The target was an archaeal lipoate--protein ligase.

Target sequence: MIGTASEKVPGGKLVRVKLNFDNGKIFSAAITGDFFIHPEDKINELEEIFIGKSIFFEKADMLKLLEGIVEKHDMKLVGITPEYIVKIAKDAIAAGTEKSMQDEAEKKKKENS

Starting nanobody, numbered sequentially along its chain: QVKLQESGGGLVQPGGSLRLSCASSVPLSIFNFMGWYRQAPGKQRELVAGISRRGRTSYADSVKGRFTISRDDAKNTVFLQMNSLTTEDTAVYYCNAIDLRAPGGSEYWGQGTQVTVSS

Here is the predicted structure of the unmutated complex.
């Protein structure tokens, strides 16, 4: 399933996170918006850290991983922060999970009609 | 329009091997994820193996060590090598691709290829 969320970072830019996950595990991620990241291609490292993680990941653990990537590659982030990436990722998971539950409830209604 | 076409399914004896192919009408670099799902009669569709744009792989526990997913970007094709097959592997196998950068996110499916493991 695909979960999507977006939020304007206070003092920053609109950030959107999309996650593809199944059976509680994340398989891909995209982070988009009007923010600036240098080196620009290191957005791929921030996206890929989510691959293989549980959708039940602890925010603090994921934040440490993202901050580690930023430090490792000496990244510059403008209009986006690791904290908001994690926050919006959790919102994306919640949105995708809610939609999946609604679709399953509708399916069961049709099967029982 | 993105099209995915599976091939390589068929009948095989237990212990045998098959190699599935999924040809994409577009470059594989467009996708954030490609995977193989399977569905046996009366069961839910399950993810068997996946591969990210940069080549990171994942596998269901039931197939680890027996199945290998790989990609050939020059041929726009993803492969599933299936070894040591058992009757429990009998299913329709579907190719799946995810483009998270498309508006609203896009999910693509092939038509499926039958794999039958039988004596």
């Amino acid at each position: 399933m695909i979960g999507t969320a977006s939020e304007k970072v206070p003092g920053g830019k609109l950030v959107r996170v999309k996650l593809n996950f199944d059976n509680g595990k994340i398989f891909s991620a995209a982070i988009t918006g009007d923010f600036f990241i240098h080196p620009e291609d290191k957005i791929n490292e921030l996206e890929e850290i989510f691959i293989g993680k549980s959708i039940f990941f602890e925010k603090a653990d994921m934040l440490k991983l993202l901050e580690g990537i930023v430090e490792k590659h000496d990244m510059k982030l403008v209009g986006i922060t690791p904290e908001y990436i994690v926050k919006i990722a959790k919102d994306a998971i919640a949105a995708g999970t809610e939609k999946s539950m609604q679709d399953e409830a509708e399916k069961k209604k049709k099967e029982n009609s | 329009q993105v099209k995915l076409q599976e091939s390589g399914g068929g009948l095989v004896q237990p212990g045998g091997s098959l190699r599935l192919s999924c040809a994409s009408s577009v470059p594989l670099s467009i996708f954030n994820f490609m995977g193989w799902y399977r569905q046996a009669p009366g069961k839910q569709r399950e993810l068997v193996a996946g591969i990210s744009r940069r080549g990171r792989t994942s596998y269901a526990d039931s197939v680890k060590g027996r199945f290998t997913i790989s990609r050939d970007d020059a041929k726009n094709t993803v492969f599933l090598q299936m070894n040591s097959l058992t009757t429990e592997d009998t299913a329709v196998y579907y190719c799946n691709a995810i483009d998270l950068r498309a508006p609203g996110g896009s999910e693509y499916w092939g038509q499926g290829t039958q794999v039958t493991v039988s004596s």

All structures and binding outcomes described here were computed predictions, and none was measured.

## Trial 1: Position 58

The mutation S58->N replaced a serine in the binder's CDR2 that only grazed target F27. The predicted effect on the binder's hold was a tighter grip, and the variant became the running best. N58 packed against the F27 ring, probably because the longer amide side chain filled a gap left by serine.

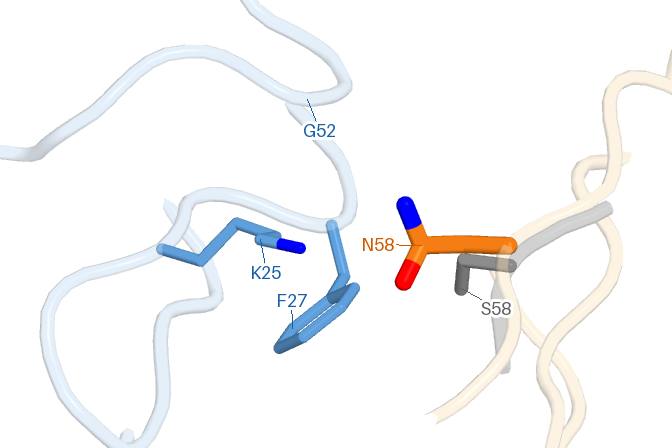
S58->N beside target K25, F27 and G52, with the old side chain in gray, the new one in orange and target residues in blue. Throughout, dashed lines are the polar contacts of just the one model drawn; a bond that most other predictions lack is treated as absent in the text.

## Trial 2: Lysine at 58

N58->K exchanged the asparagine resting on target F27 for a long, positively charged residue. The variant showed a large loss in predicted affinity, and N58 stayed. No reliable bound arrangement emerged, but lysine may have been too long, or its charge unwelcome near target K25.

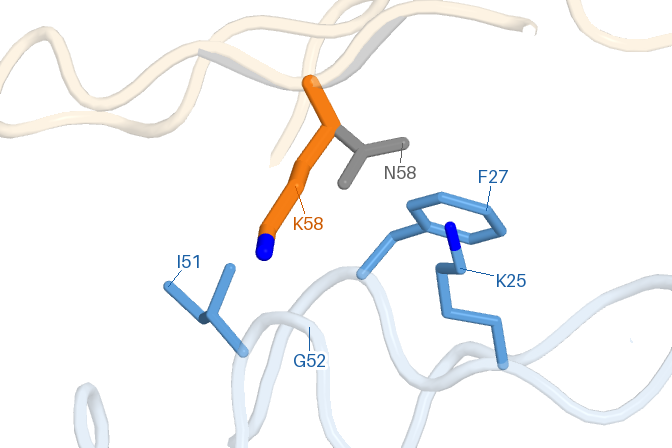
N58->K laid onto the earlier design's pose, with target K25, F27, I51 and G52.

## Trial 3: An aromatic residue in CDR1

F33->T removed a binder phenylalanine that also lay against target F27. The modelled complex was far looser than with the running best, and the mutation was dropped. The variant could not be placed with confidence. A small, polar threonine presumably could not replace the broad nonpolar contact between two rings.

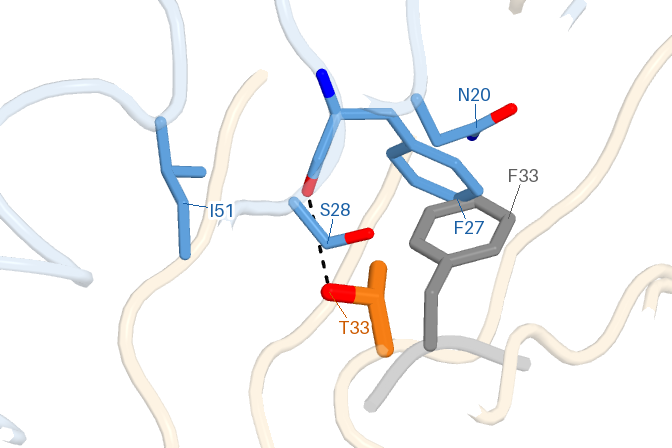
F33->T with target N20, F27, S28 and I51.

## Trial 4: Positions 28 and 106

L28->I altered a CDR1 residue with no persistent target contact, and S106->A a CDR3 residue that brushed target I2. With both swapped in, the binder was predicted to be stronger and became the running best. I28 still lacked a steady partner and A106 still only brushed target I2, so the contacts did not explain the gain, and neither mutation could be credited alone.

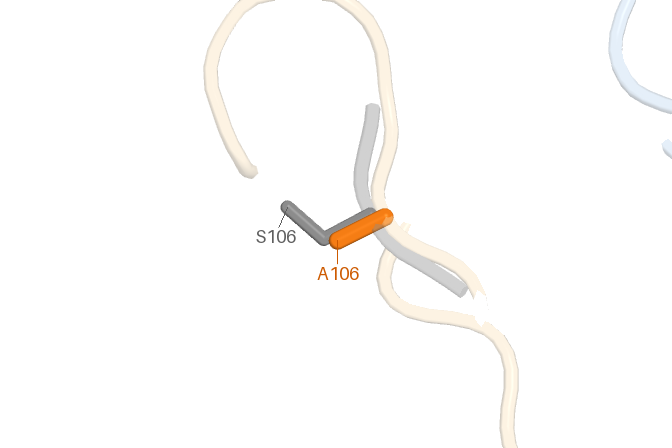
S106->A, with no target residue close enough to be drawn.

## Trial 5: Position 32

N32->D put a negative charge on a CDR1 residue that lightly touched target S28, A29 and A30. The computed hold tightened, and the mutation was carried forward.

D32 kept only a glancing contact with target S28. Elsewhere, binder R101 now packed against target A30, and binder R56 no longer sat near the like charge of target K53. The benefit may therefore have been indirect, arising from a small shift that improved packing and eased repulsion.

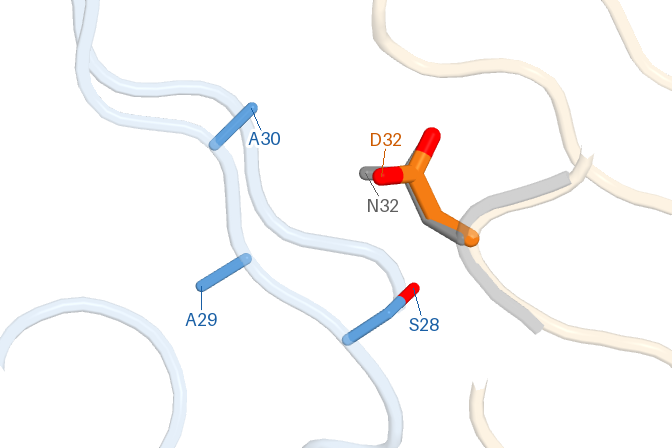
N32->D with target S28, A29 and A30.

## Trial 6: Positions 59 and 100

Y59->D changed a CDR2 residue without a steady target contact, and L100->W enlarged a central residue of CDR3. That leucine nestled among target I2, K18, S28, A29 and A30, all in strands, and made a backbone hydrogen bond to K18. Predicted affinity fell sharply, and the pair was discarded.

No dependable pose was found. Tryptophan plausibly overfilled a site that suited leucine, although the aspartate could also have contributed.

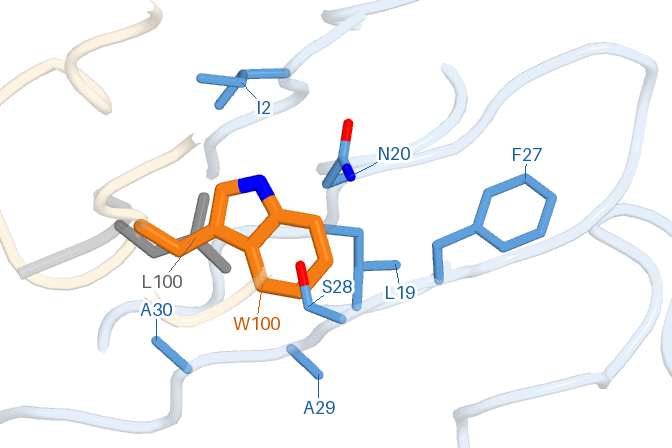
L100->W laid onto the earlier design's pose, among target residues including I2, N20, S28, A29 and A30.

## Trial 7: Neighbours in CDR3

R101->K and A102->Q were made together. Binder R101 lay against target A30 and formed a salt bridge with target E47, while binder A102 made a backbone hydrogen bond to target K18. The resulting complex was expected to be much looser, so the running best stood.

Q102 preserved the backbone bond, but K101 lost both of arginine's contacts and merely skimmed target K18. The missing salt bridge was a likely cost, though this trial could not separate the two mutations.

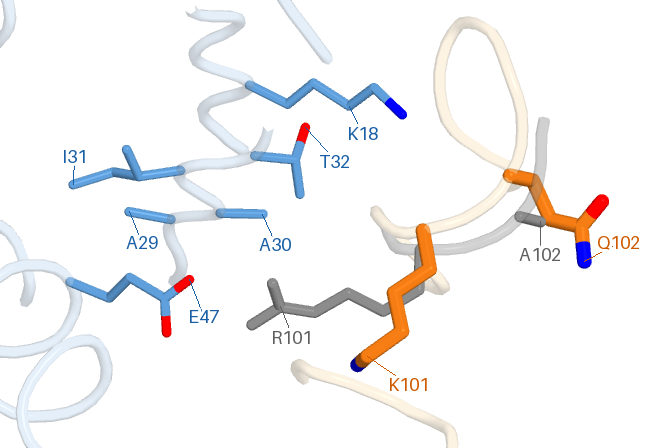
R101->K and A102->Q with target residues including K18, A30, T32 and E47.

## Trial 8: Position 52

S52->W placed a large ring system where a CDR2 serine had made marginal contact with target I51. The swap gave a far weaker predicted binder and was not kept. The variant had no trustworthy placement on the target. Crowding was a reasonable explanation, since a light contact need not mean that there is room for tryptophan.

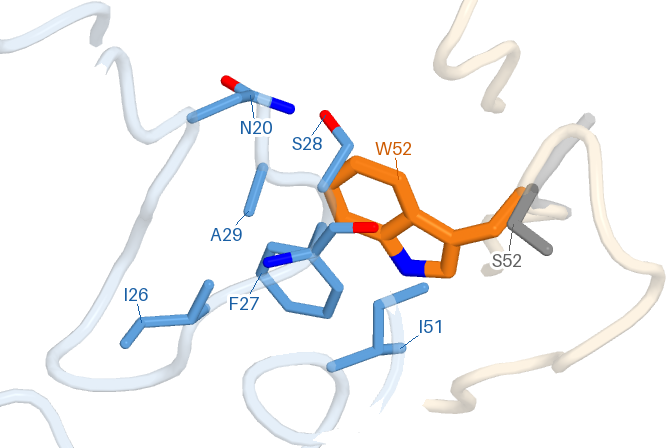
S52->W laid onto the earlier design's pose, near target residues including F27, S28 and I51.

## Trial 9: Two leucines in CDR3

I98->L reshaped a binder side chain seated against target I2 and N20, and G105->L replaced a glycine that grazed target I2 and K18. The modelled hold became much looser, and neither mutation was retained.

L98 kept the same partners, and L105 packed against target I2. Binder F33 gained contact with target S28, and binder L47 gained packing and a backbone hydrogen bond with target D22, while binder R101 lost its packing on target A30. The added contacts did not account for the loss, which may have reflected strain in the loop.

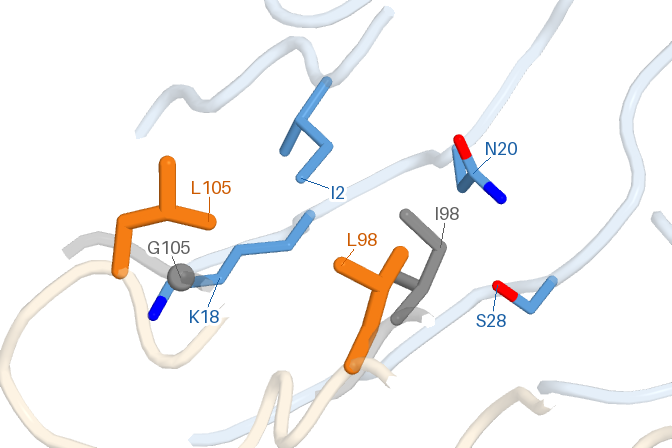
I98->L and G105->L with target I2, K18, N20 and S28.

## Trial 10: Positions 98 and 104

I98->L, again at the contact with target I2 and N20, was paired with G104->Q, at a binder glycine that just reached target K18. This variant suffered a large loss in computed affinity and was set aside.

The contacts at both positions were unchanged and offered no explanation. Leucine at 98 was common to this trial and the previous one, which made it a suspect. However, each also removed a glycine, whose backbone freedom CDR3 may have needed.

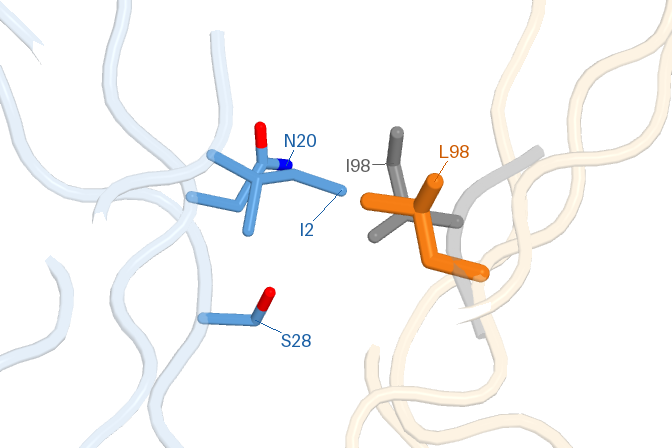
I98->L with target I2, N20 and S28.

## Trial 11: Positions 58 and 101

N58->D charged a binder residue lying against target F27, and R101->P removed the arginine that engaged target A30 and E47. The complex was predicted to be far looser than with the running best, which stayed in place.

No convincing pose was obtained. Proline cannot form a salt bridge and restricts the backbone, while a carboxylate is generally a poor partner for an aromatic face. Either or both could have been responsible.

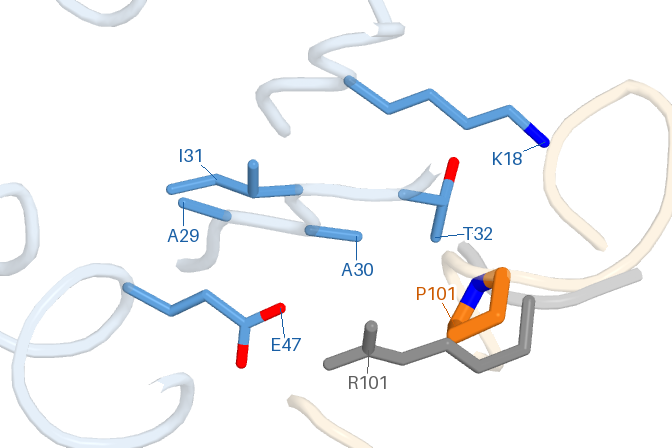
R101->P with target residues including K18, A30, T32 and E47.

## Trial 12: Lysine at 101

R101->K was now made alone, conserving the positive charge that faced target A30 and E47. The binder ended up weaker in the prediction, and arginine was retained.

K101 kept the salt bridge and packed against target A30 and T32, so charge alone appeared insufficient. Arginine's flat guanidinium group may have met the carboxylate with better geometry. The loss was smaller than in trial 7, suggesting that A102->Q had added to the damage there.

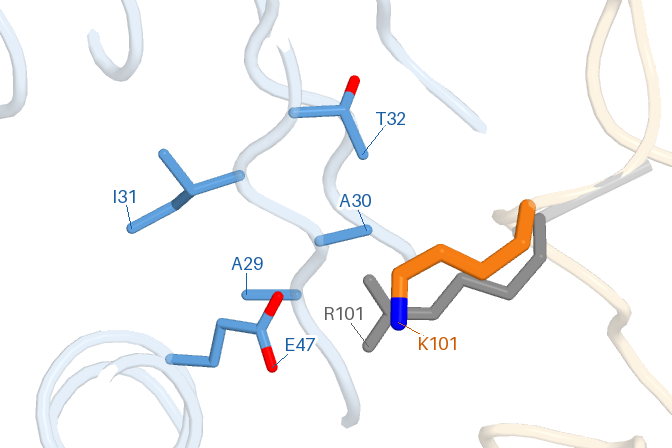
R101->K with target A29, A30, I31, T32 and E47.

## Trial 13: An arginine in CDR2

R54->N shortened and neutralized a binder residue on a target helix, where it packed against N44 and E48 and formed salt bridges with E45 and E48. The predicted hold was about the same, and the running best kept R54.

N54 retained only the packing on target E48. However, binder Y37 gained a hydrogen bond to target D22, and binder S52 bonded to the backbone of target F27 and packed against target I51. These contacts may have offset the lost salt bridges, which often contribute little when exposed to water.

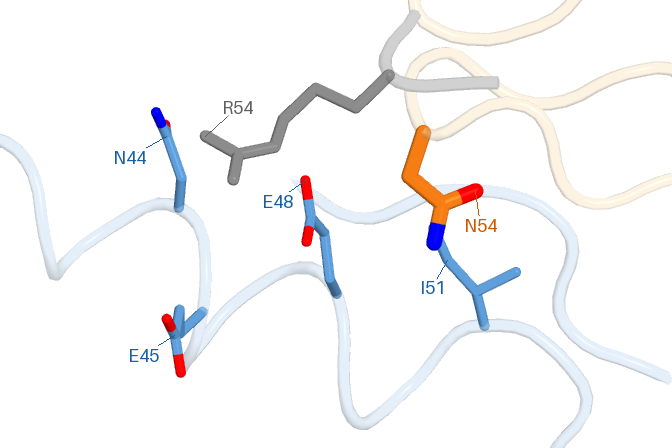
R54->N with target N44, E45, E48 and I51.

## Trial 14: Threonine at 101

R101->T put a short, neutral side chain in place of the arginine contacting target A30 and E47. The variant showed a steep drop in predicted affinity and was rejected. Its position on the target was uncertain. Threonine lacked both the reach and the charge to pair with E47, which could explain why it fared worse than lysine alone.

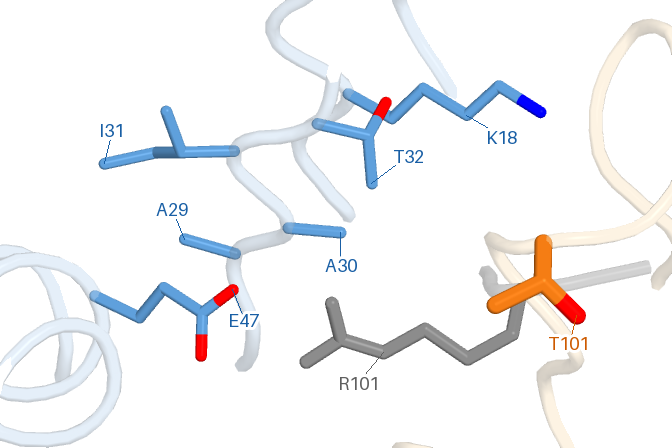
R101->T with target residues including K18, A30, T32 and E47.

## Trial 15: Valine at 98

I98->V trimmed one carbon from the binder side chain touching target I2 and N20. The modelled complex was about as tight as with the running best, and I98 stayed.

V98 kept both partners. Binder E107 gained packing on target I2, while binder R56 again approached the like charge of target K53. Valine branches next to the backbone as isoleucine does, which may have made it an adequate substitute.

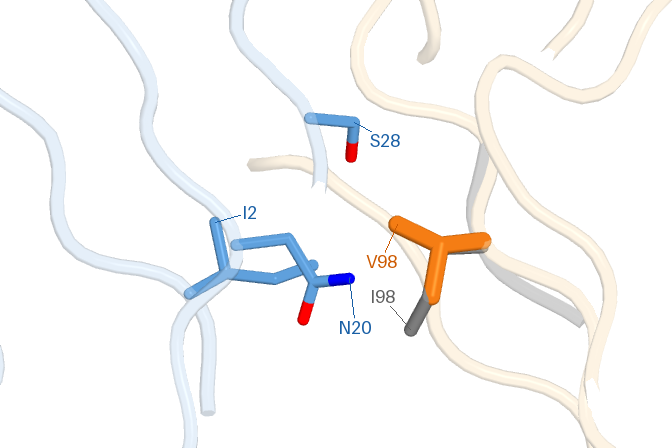
I98->V with target I2, N20 and S28.

## Trial 16: Phenylalanine at 59

Y59->F removed the hydroxyl from a binder tyrosine with no lasting target contact. With this swap, the variant was expected to bind much like the running best, and it was not adopted. F59 likewise found no steady partner, suggesting that the hydroxyl mattered little to recognition.

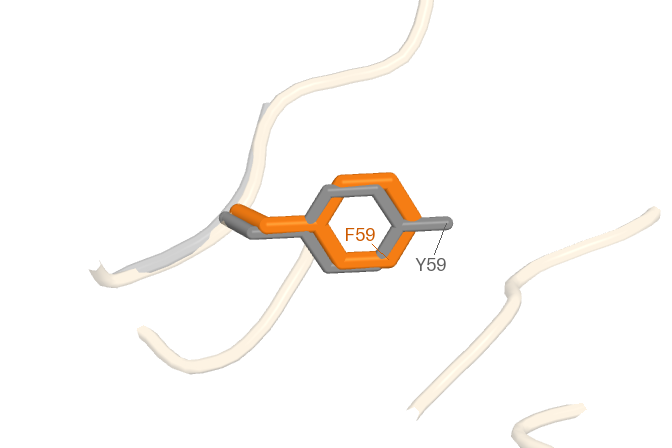
Y59->F, with no target residue near enough to be drawn.

## The resulting design

The best design overall came from trial 5 and carried L28->I, N32->D, S58->N and S106->A. It was predicted to bind far better than the starting nanobody, with moderate confidence in the modelled interface.

Final sequence: QVKLQESGGGLVQPGGSLRLSCASSVPISIFDFMGWYRQAPGKQRELVAGISRRGRTNYADSVKGRFTISRDDAKNTVFLQMNSLTTEDTAVYYCNAIDLRAPGGAEYWGQGTQVTVSS

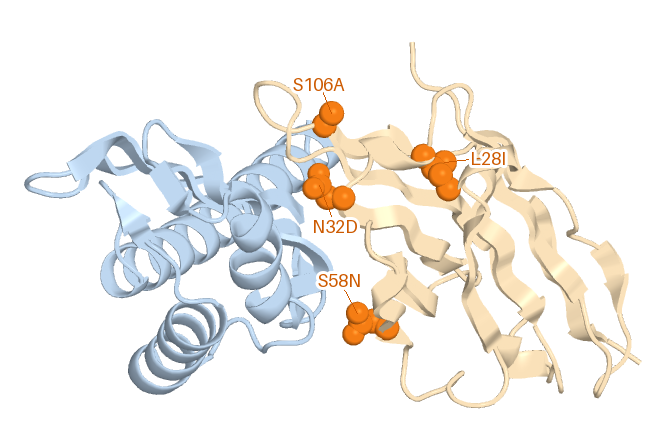
The whole final complex, with the target in pale blue, the binder in pale orange and the side chains that differ from the start as orange spheres.

## What the predictions favored

The predictions favored a binder that surrounded target F27 with an aromatic F33, an aliphatic framework L47 and a neutral amide at 58. Along the target's strands, they favored leucine at binder position 100, isoleucine or valine at 98, and backbone hydrogen bonds from 100 and 102 to target K18. Binder position 101 did best with arginine, paired with target E47. Aspartate at binder position 32 helped, apparently indirectly. In CDR2, R56 packed against target I51 and bonded to its backbone, while the salt bridges of binder R54 appeared replaceable.

The binder changes to avoid, on these predictions, were threonine at 33, tryptophan at 52, lysine at 58 and every tested replacement of R101. Tryptophan at 100, leucine at 98, glutamine at 102, aspartate at 58 or 59, and loss of the glycines at 104 or 105 also warranted caution, although each was tried only alongside another mutation.